Minibinder variants against a Burkholderiales flavin reductase-like protein

The target is a flavin reductase-like domain-containing protein from Burkholderiales, with this sequence: MSTCAAPGGLLLSTDWDKRSLRTTLGRFATGVTIVTTRGPDGSCIGLTVNSFSALSLDPPLVLWSLGKSQGSLEAFRNCSQFAINVLSESQIALSQRFSSPIADRFAGVEFACSDDGIPLIGGCAAYFLCNSYQHMELGDHLLFVGQVERLGMTRDRALLFHDGAYGIPASHPEWRPQSPSVS

The site spans loops, helices and strands of the target, and the 67-residue minibinder placed there starts as: SKEDKKYFLIIELADGATLTVRTDDEEELKAAYKAWLASLTPEQQAAAKKLVEENKDNPFGGAWFLD

The predicted pose of the binder on its target:
Amino acid sequence: MSTCAAPGGLLLSTDWDKRSLRTTLGRFATGVTIVTTRGPDGSCIGLTVNSFSALSLDPPLVLWSLGKSQGSLEAFRNCSQFAINVLSESQIALSQRFSSPIADRFAGVEFACSDDGIPLIGGCAAYFLCNSYQHMELGDHLLFVGQVERLGMTRDRALLFHDGAYGIPASHPEWRPQSPSVS
Amino acid sequence: SKEDKKYFLIIELADGATLTVRTDDEEELKAAYKAWLASLTPEQQAAAKKLVEENKDNPFGGAWFLD
């Protein structure tokens, strides 16, 4: 067993369990997204993740990851397109719905479809409609990369997730916007 | 209030059978699931267990606390 100390005396450990890893990962604040696609039978597929990240500007690539035990794995492995729906501050209930064992997650949910039938959830802060670019197996997850075909955003504030809790953005008290000027 | 609880579990089967639990007590969540599961038919139990298993690793949902 080996450890090392960070500044301030915090010990870094190799002797941790899965729950401790999840708790430590949660110290990193993220947005919240619902990733959507169509299954091979035409069903609407969607789930809540916070693994979404930017990857590249040219080509325009984004990424997210999915556990191999998830029921939607084969739908996403085989889809040609998916959408990233960035949840807004008012959408905690949708986040909970799309992360829960619910047989028909789309029942009662406001959504439209892209020209190719990909669900786009109403009321979100931003959208990325992606062509599947690549996926790869890494550990107990698949990493999905999408090439952004279309995007859009609204003025709604994003929903945040941090320390296992939902939040909303707030300005840092030391952040000062530039003063208005004639420039 | 129940909206501010640390844990939640929402399960809805295709036939409409449902469980909703919000609690600060992980053991209460596990007990509610076991009691609800025992109240179901064998076909419903199989559907519930499959659906829970397919969602256990999602950190946003309560299913990851279930055995």

On the target, the site includes the loop from Ser100 to Ala103, the helix bearing Gln96 and Arg97, the loop from Ser69 to Gly71, and a largely nonpolar patch around Val32, Val49 and Phe161. All structures and binding outcomes here are model predictions, and experiments might show otherwise. Each candidate is built on and compared with the reference, the best design so far.

With isoleucine in place of Glu12 in the binder's first strand and asparagine in place of Trp64 in its third helix, the first candidate matches the starting design in silico. Ile12 gives up a salt bridge to target Arg97 but keeps the backbone hydrogen bonds to Pro101 and Ala103, while Asn64 loses contact with target Arg22. Neither lost interaction seems essential, and the reference stays.

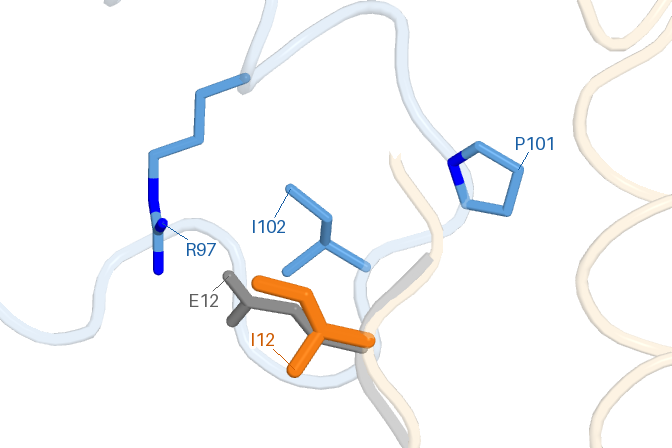
Isoleucine (orange) in place of binder Glu12 (gray), with target Arg97, Pro101 and Ile102 in blue. Only one of the repeated predictions is pictured each time, with dashes for its possible hydrogen bonds; some don't hold up in repeat predictions, and the text doesn't count them.

Glutamate in place of loop residue Ala14, with isoleucine in place of Phe65 in the third helix, outperforms the reference in silico. Glu14 rests against target Ala103, which alanine only grazes, and Ile65 drops a marginal contact with target Arg19. Either could be responsible, and both carry forward.

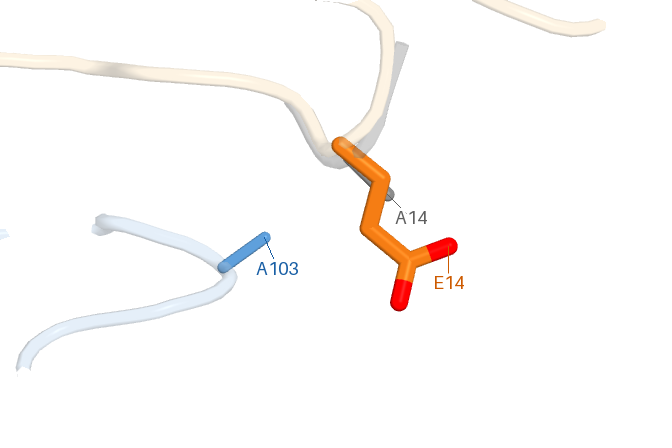
Glutamate in place of binder Ala14, beside target Ala103.

The next candidate has tyrosine in place of Glu3 in the N-terminal loop and alanine back in place of Glu14, and it outperforms the reference in silico. Where Glu3 has no lasting contact, Tyr3 lies against target Ile92 and Gln96 and hydrogen bonds to the Ala93 backbone. A ring covering this helix is the likelier cause, since Ala14 reduces contact with target Ala103, though neither change is isolated. Both enter the reference.

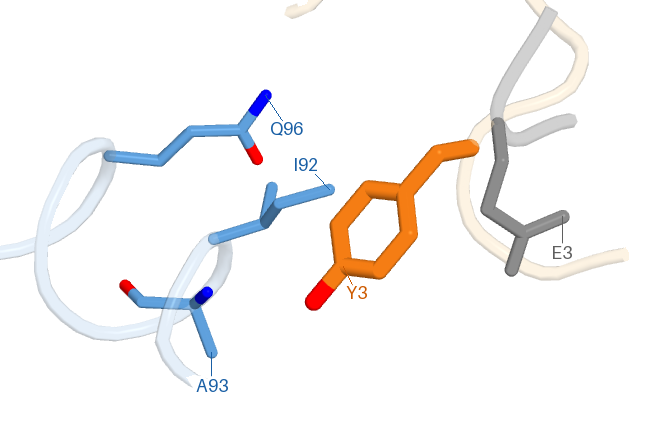
Tyrosine in place of binder Glu3, with target Ile92, Ala93 and Gln96.

Tryptophan in place of Ile11 in the first strand, paired with valine in place of loop residue Phe60, underperforms by a wide margin in silico. Trp11 still meets target Pro101, but Val60 no longer reaches target Val32, Val49 or Tyr166 and loses a backbone hydrogen bond to Ser99. Valine may be too short for this patch, although the bulky tryptophan could also contribute.

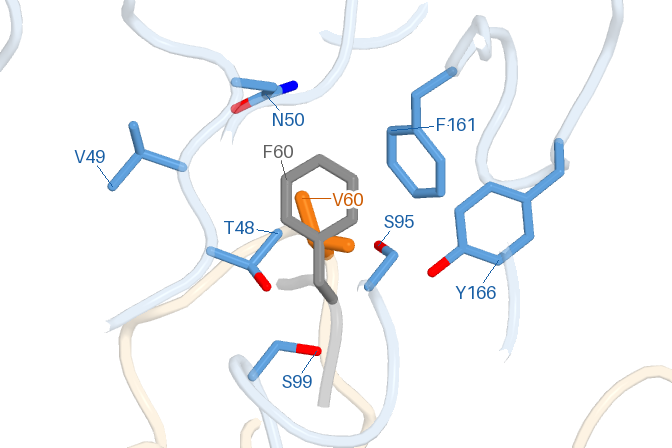
Valine in place of binder Phe60, with target residues including Val49, Phe161 and Tyr166.

Phenylalanine in place of Tyr3 and arginine in place of Leu51 in the second helix leave performance about level in silico, and neither is kept. Phe3 covers target Ile92, Ala93 and Gln96 without the hydrogen bond, suggesting that the ring matters more than the hydroxyl. Arg51 retains leucine's contacts with target Pro101 and Ala103.

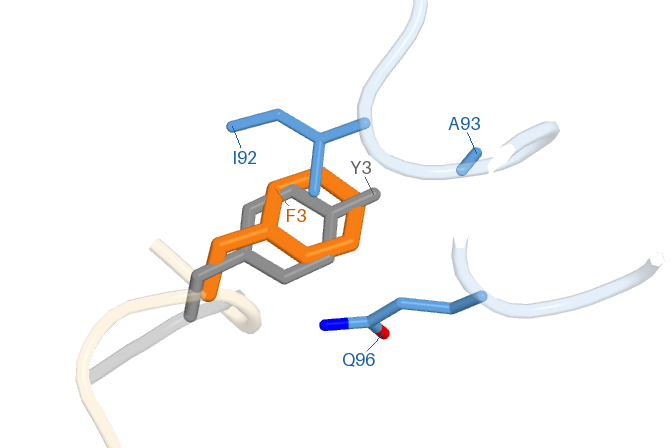
Phenylalanine in place of binder Tyr3, with target Ile92, Ala93 and Gln96.

A candidate with tyrosine in place of Glu12 and tryptophan in place of Asn55 in the second helix underperforms in silico. Tyr12 loses the salt bridge to target Arg97 and the backbone bond to Ala103. Trp55 touches more of the target but forfeits a hydrogen bond to Arg105, and binder Asp57 loses its bond to target Ser69. The added surface may not repay these polar losses.

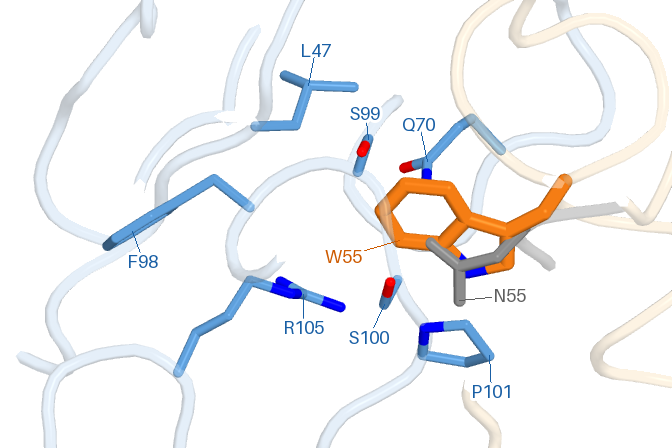
Tryptophan in place of binder Asn55, with target residues including Gln70, Pro101 and Arg105.

Putting leucine in place of Tyr3 and histidine in place of Glu54 in the second helix gives a design that underperforms in silico. Leu3 keeps only target Ile92, losing Gln96 and the Ala93 bond, whereas His54 sits against target Gly71 as glutamate does. The contacts point toward the missing ring.

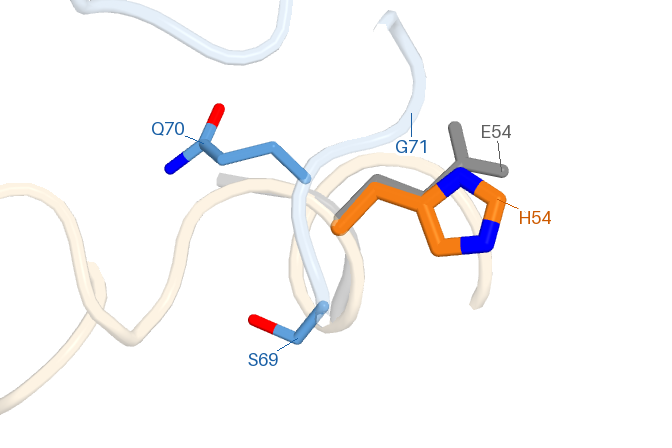
Histidine in place of binder Glu54, with target Ser69, Gln70 and Gly71.

With isoleucine in place of Tyr3 and tyrosine in place of Glu12, the binder underperforms heavily in silico. Ile3 has no stable hold on the target, and Tyr12 keeps its backbone bonds but cannot form the salt bridge to target Arg97. Both changes remove contacts with the same target helix, which may explain the size of the drop.

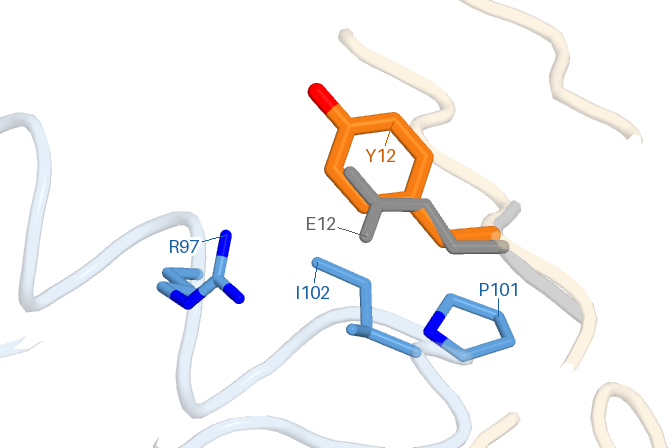
Tyrosine in place of binder Glu12, with target Arg97, Pro101 and Ile102.

Leucine in place of both Phe60 and Ile65 outperforms the reference in silico, and the pair carries forward. Leu60 loses target Tyr166 but preserves contact with Val32, Thr48, Val49, Asn50 and Phe161, along with the backbone bond to Ser99. Leu65 just brushes target Arg19. Leucine appears long enough for the nonpolar patch, but the contacts do not explain the gain.

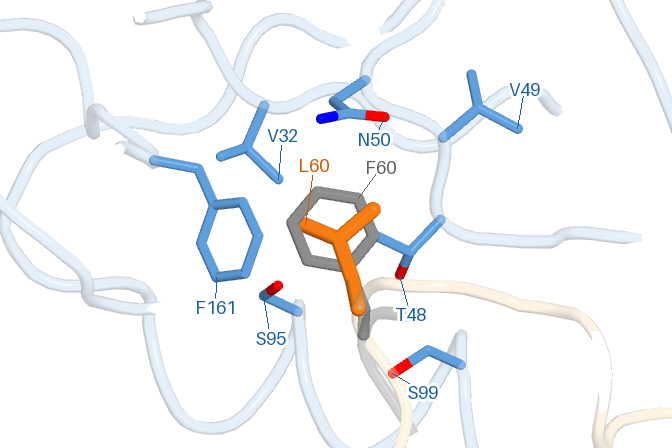
Leucine in place of binder Phe60, with target residues including Val32, Val49 and Phe161.

In the first strand, valine in place of Ile10 together with tyrosine in place of Glu12 underperforms in silico. Both still touch target Ile102, but the Arg97 salt bridge disappears and binder Val52 parts from target Pro101. Since the Ile12 candidate loses that bridge without evident cost, tyrosine's bulk or valine's smaller size is a more plausible cause.

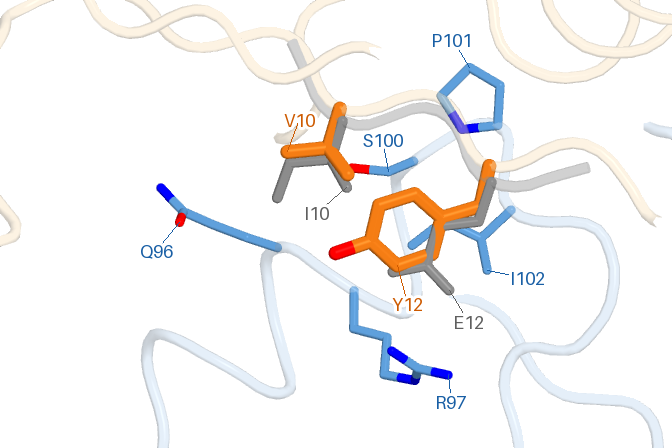
Valine in place of binder Ile10 and tyrosine in place of Glu12, with target residues including Arg97, Pro101 and Ile102.

Serine in place of both Tyr7 in the first strand and loop residue Asp57 performs on a par with the reference in silico, and neither is adopted. Ser7 sheds only a glancing contact with target Arg19. Ser57 keeps the hydrogen bond to target Ser69 and adds one to Gln70, so a charge seems unnecessary here.

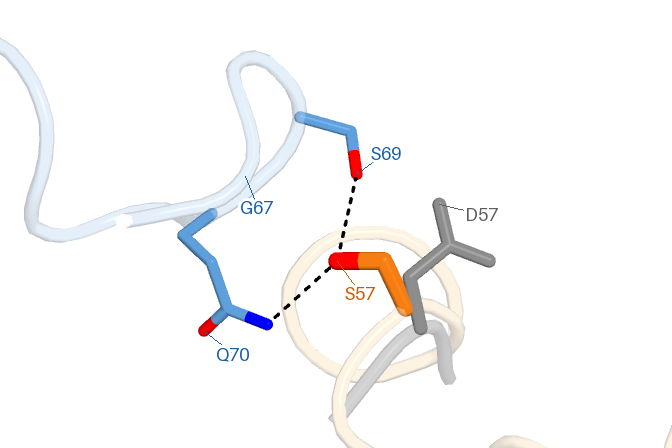
Serine in place of binder Asp57, with target Gly67, Ser69 and Gln70.

The candidate carrying aspartate in place of Tyr3 and glycine in place of Asp57 underperforms in silico. The short, charged Asp3 loses tyrosine's hold on the target helix, and Gly57 has no side chain to bond with target Ser69. Either loss could account for the result.

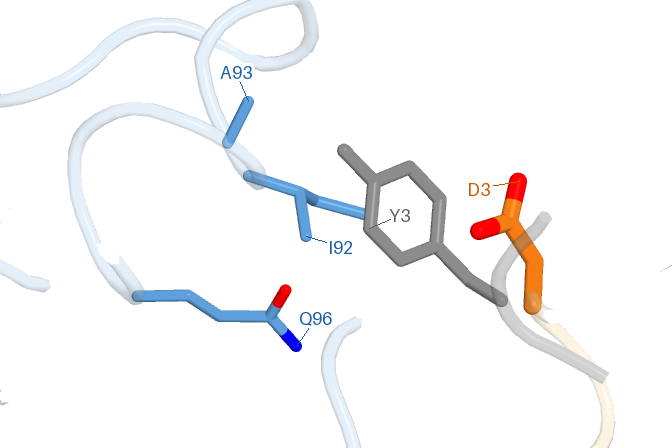
Aspartate in place of binder Tyr3, with target Ile92, Ala93 and Gln96.

Leucine in place of Ile11 plus arginine in place of Leu13, both in the first strand, greatly underperforms in silico. Their own contacts, with target Pro101 and faintly with Ala103, are unchanged and do not explain this. Elsewhere, binder Leu51, Asn55 and Ala63 lose target Ala103, Ser100 and Pro101 respectively, hinting at disturbed packing around that loop.

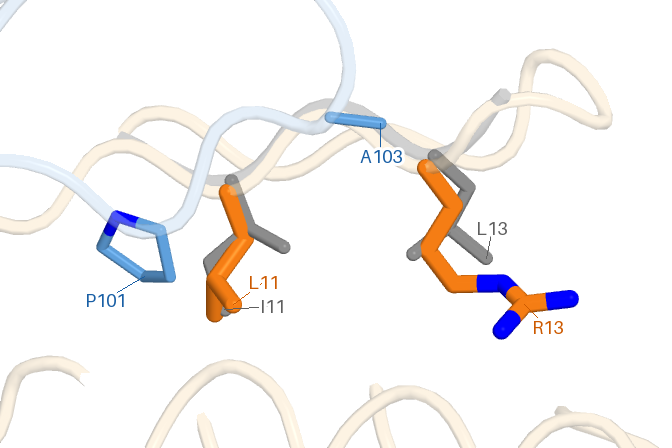
Leucine in place of binder Ile11 and arginine in place of Leu13, with target Pro101 and Ala103.

When the binder has lysine in place of its own Arg22 in the second strand and methionine in place of loop residue Asn58, it underperforms in silico. Lys22 keeps the charge but loses the hydrogen bond to target Gln96. Met58 trades a bond to the target Thr48 backbone for contact with Leu47 and Gln70, while binder Leu60 loses target Val49 and its Ser99 bond. Asn58 may help position its loop.

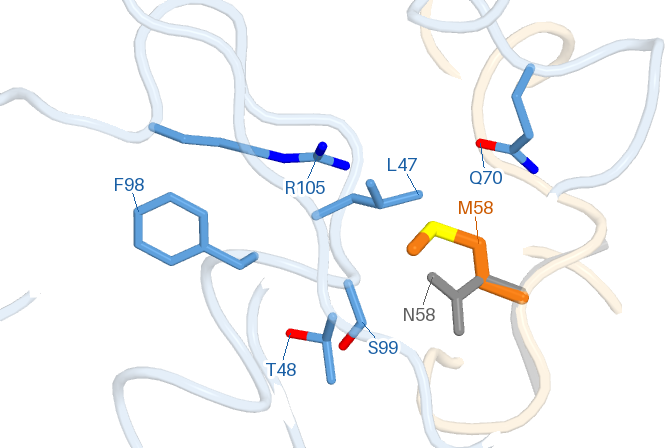
Methionine in place of binder Asn58, with target residues including Leu47, Thr48, Gln70 and Ser99.

Aspartate in place of Tyr3, combined with leucine in place of Ile10, underperforms sharply in silico. Asp3 again fails to engage the target. Leu10 reaches target Ser100 as well as Ile102, but binder Arg22 loses its bond to target Gln96. Stripping both of these partners from Gln96 may deepen the loss.

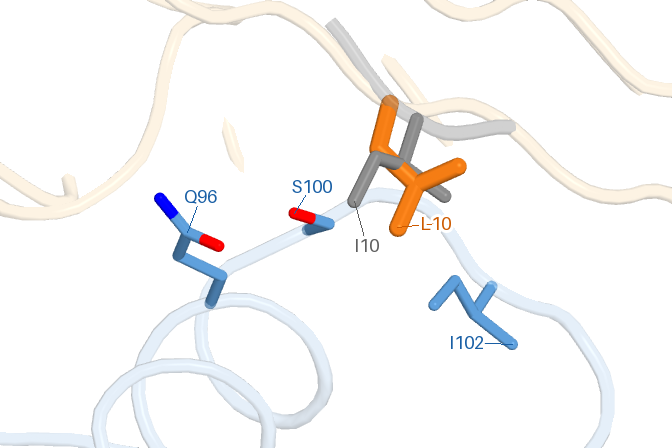
Leucine in place of binder Ile10, with target Gln96, Ser100 and Ile102.

Threonine in place of Leu60, with isoleucine in place of Ala63 in the third helix, underperforms in silico. Thr60 retains only target Phe161, while Ile63 meets target Pro101 as alanine does. As with valine, a short, branched side chain at position 60 probably leaves the patch underfilled.

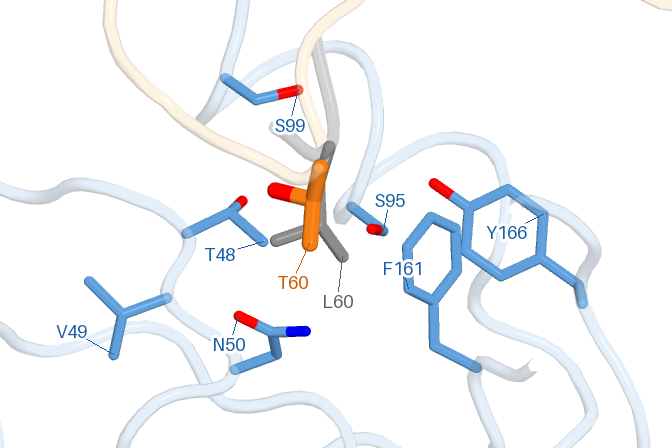
Threonine in place of binder Leu60, with target residues including Thr48, Val49, Asn50 and Phe161.

The best design overall has tyrosine in place of Glu3 and leucine in place of both Phe60 and Phe65. It far outperforms the start in silico, and its interface is predicted with confidence. Its sequence is: SKYDKKYFLIIELADGATLTVRTDDEEELKAAYKAWLASLTPEQQAAAKKLVEENKDNPLGGAWLLD

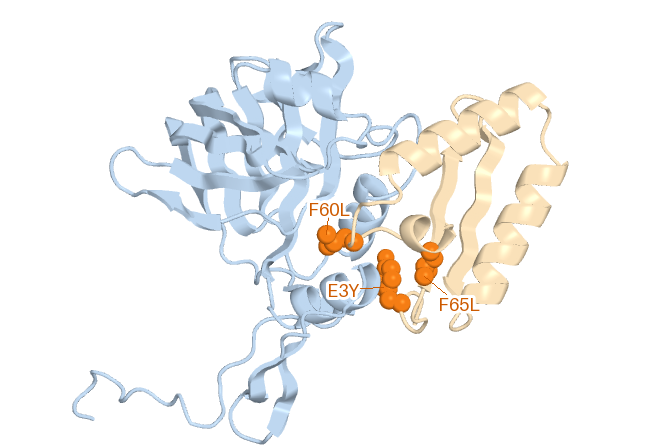
The whole complex, with the target pale blue, the binder pale orange, and binder Tyr3, Leu60 and Leu65 as orange spheres.

Because the substitutions come in pairs, preferences at single positions are inferences. The predictions favor an aromatic ring at binder position 3, against target Ile92 and Gln96, and leucine or phenylalanine at position 60, over target Val32, Val49 and Phe161. They favor keeping binder Ile10, Ile11 and Leu13 along the target's Pro101 loop, with glutamate or isoleucine at position 12 supplying backbone hydrogen bonds. They also favor hydrogen-bonding side chains on the binder: Arg22, Asn55, Asn58, and aspartate or serine at 57. The choices to avoid, judging by the poorer candidates, are aliphatic or acidic residues at 3, valine or threonine at 60, tyrosine at 12, arginine at 13, and larger nonpolar groups in place of the asparagines at 55 and 58.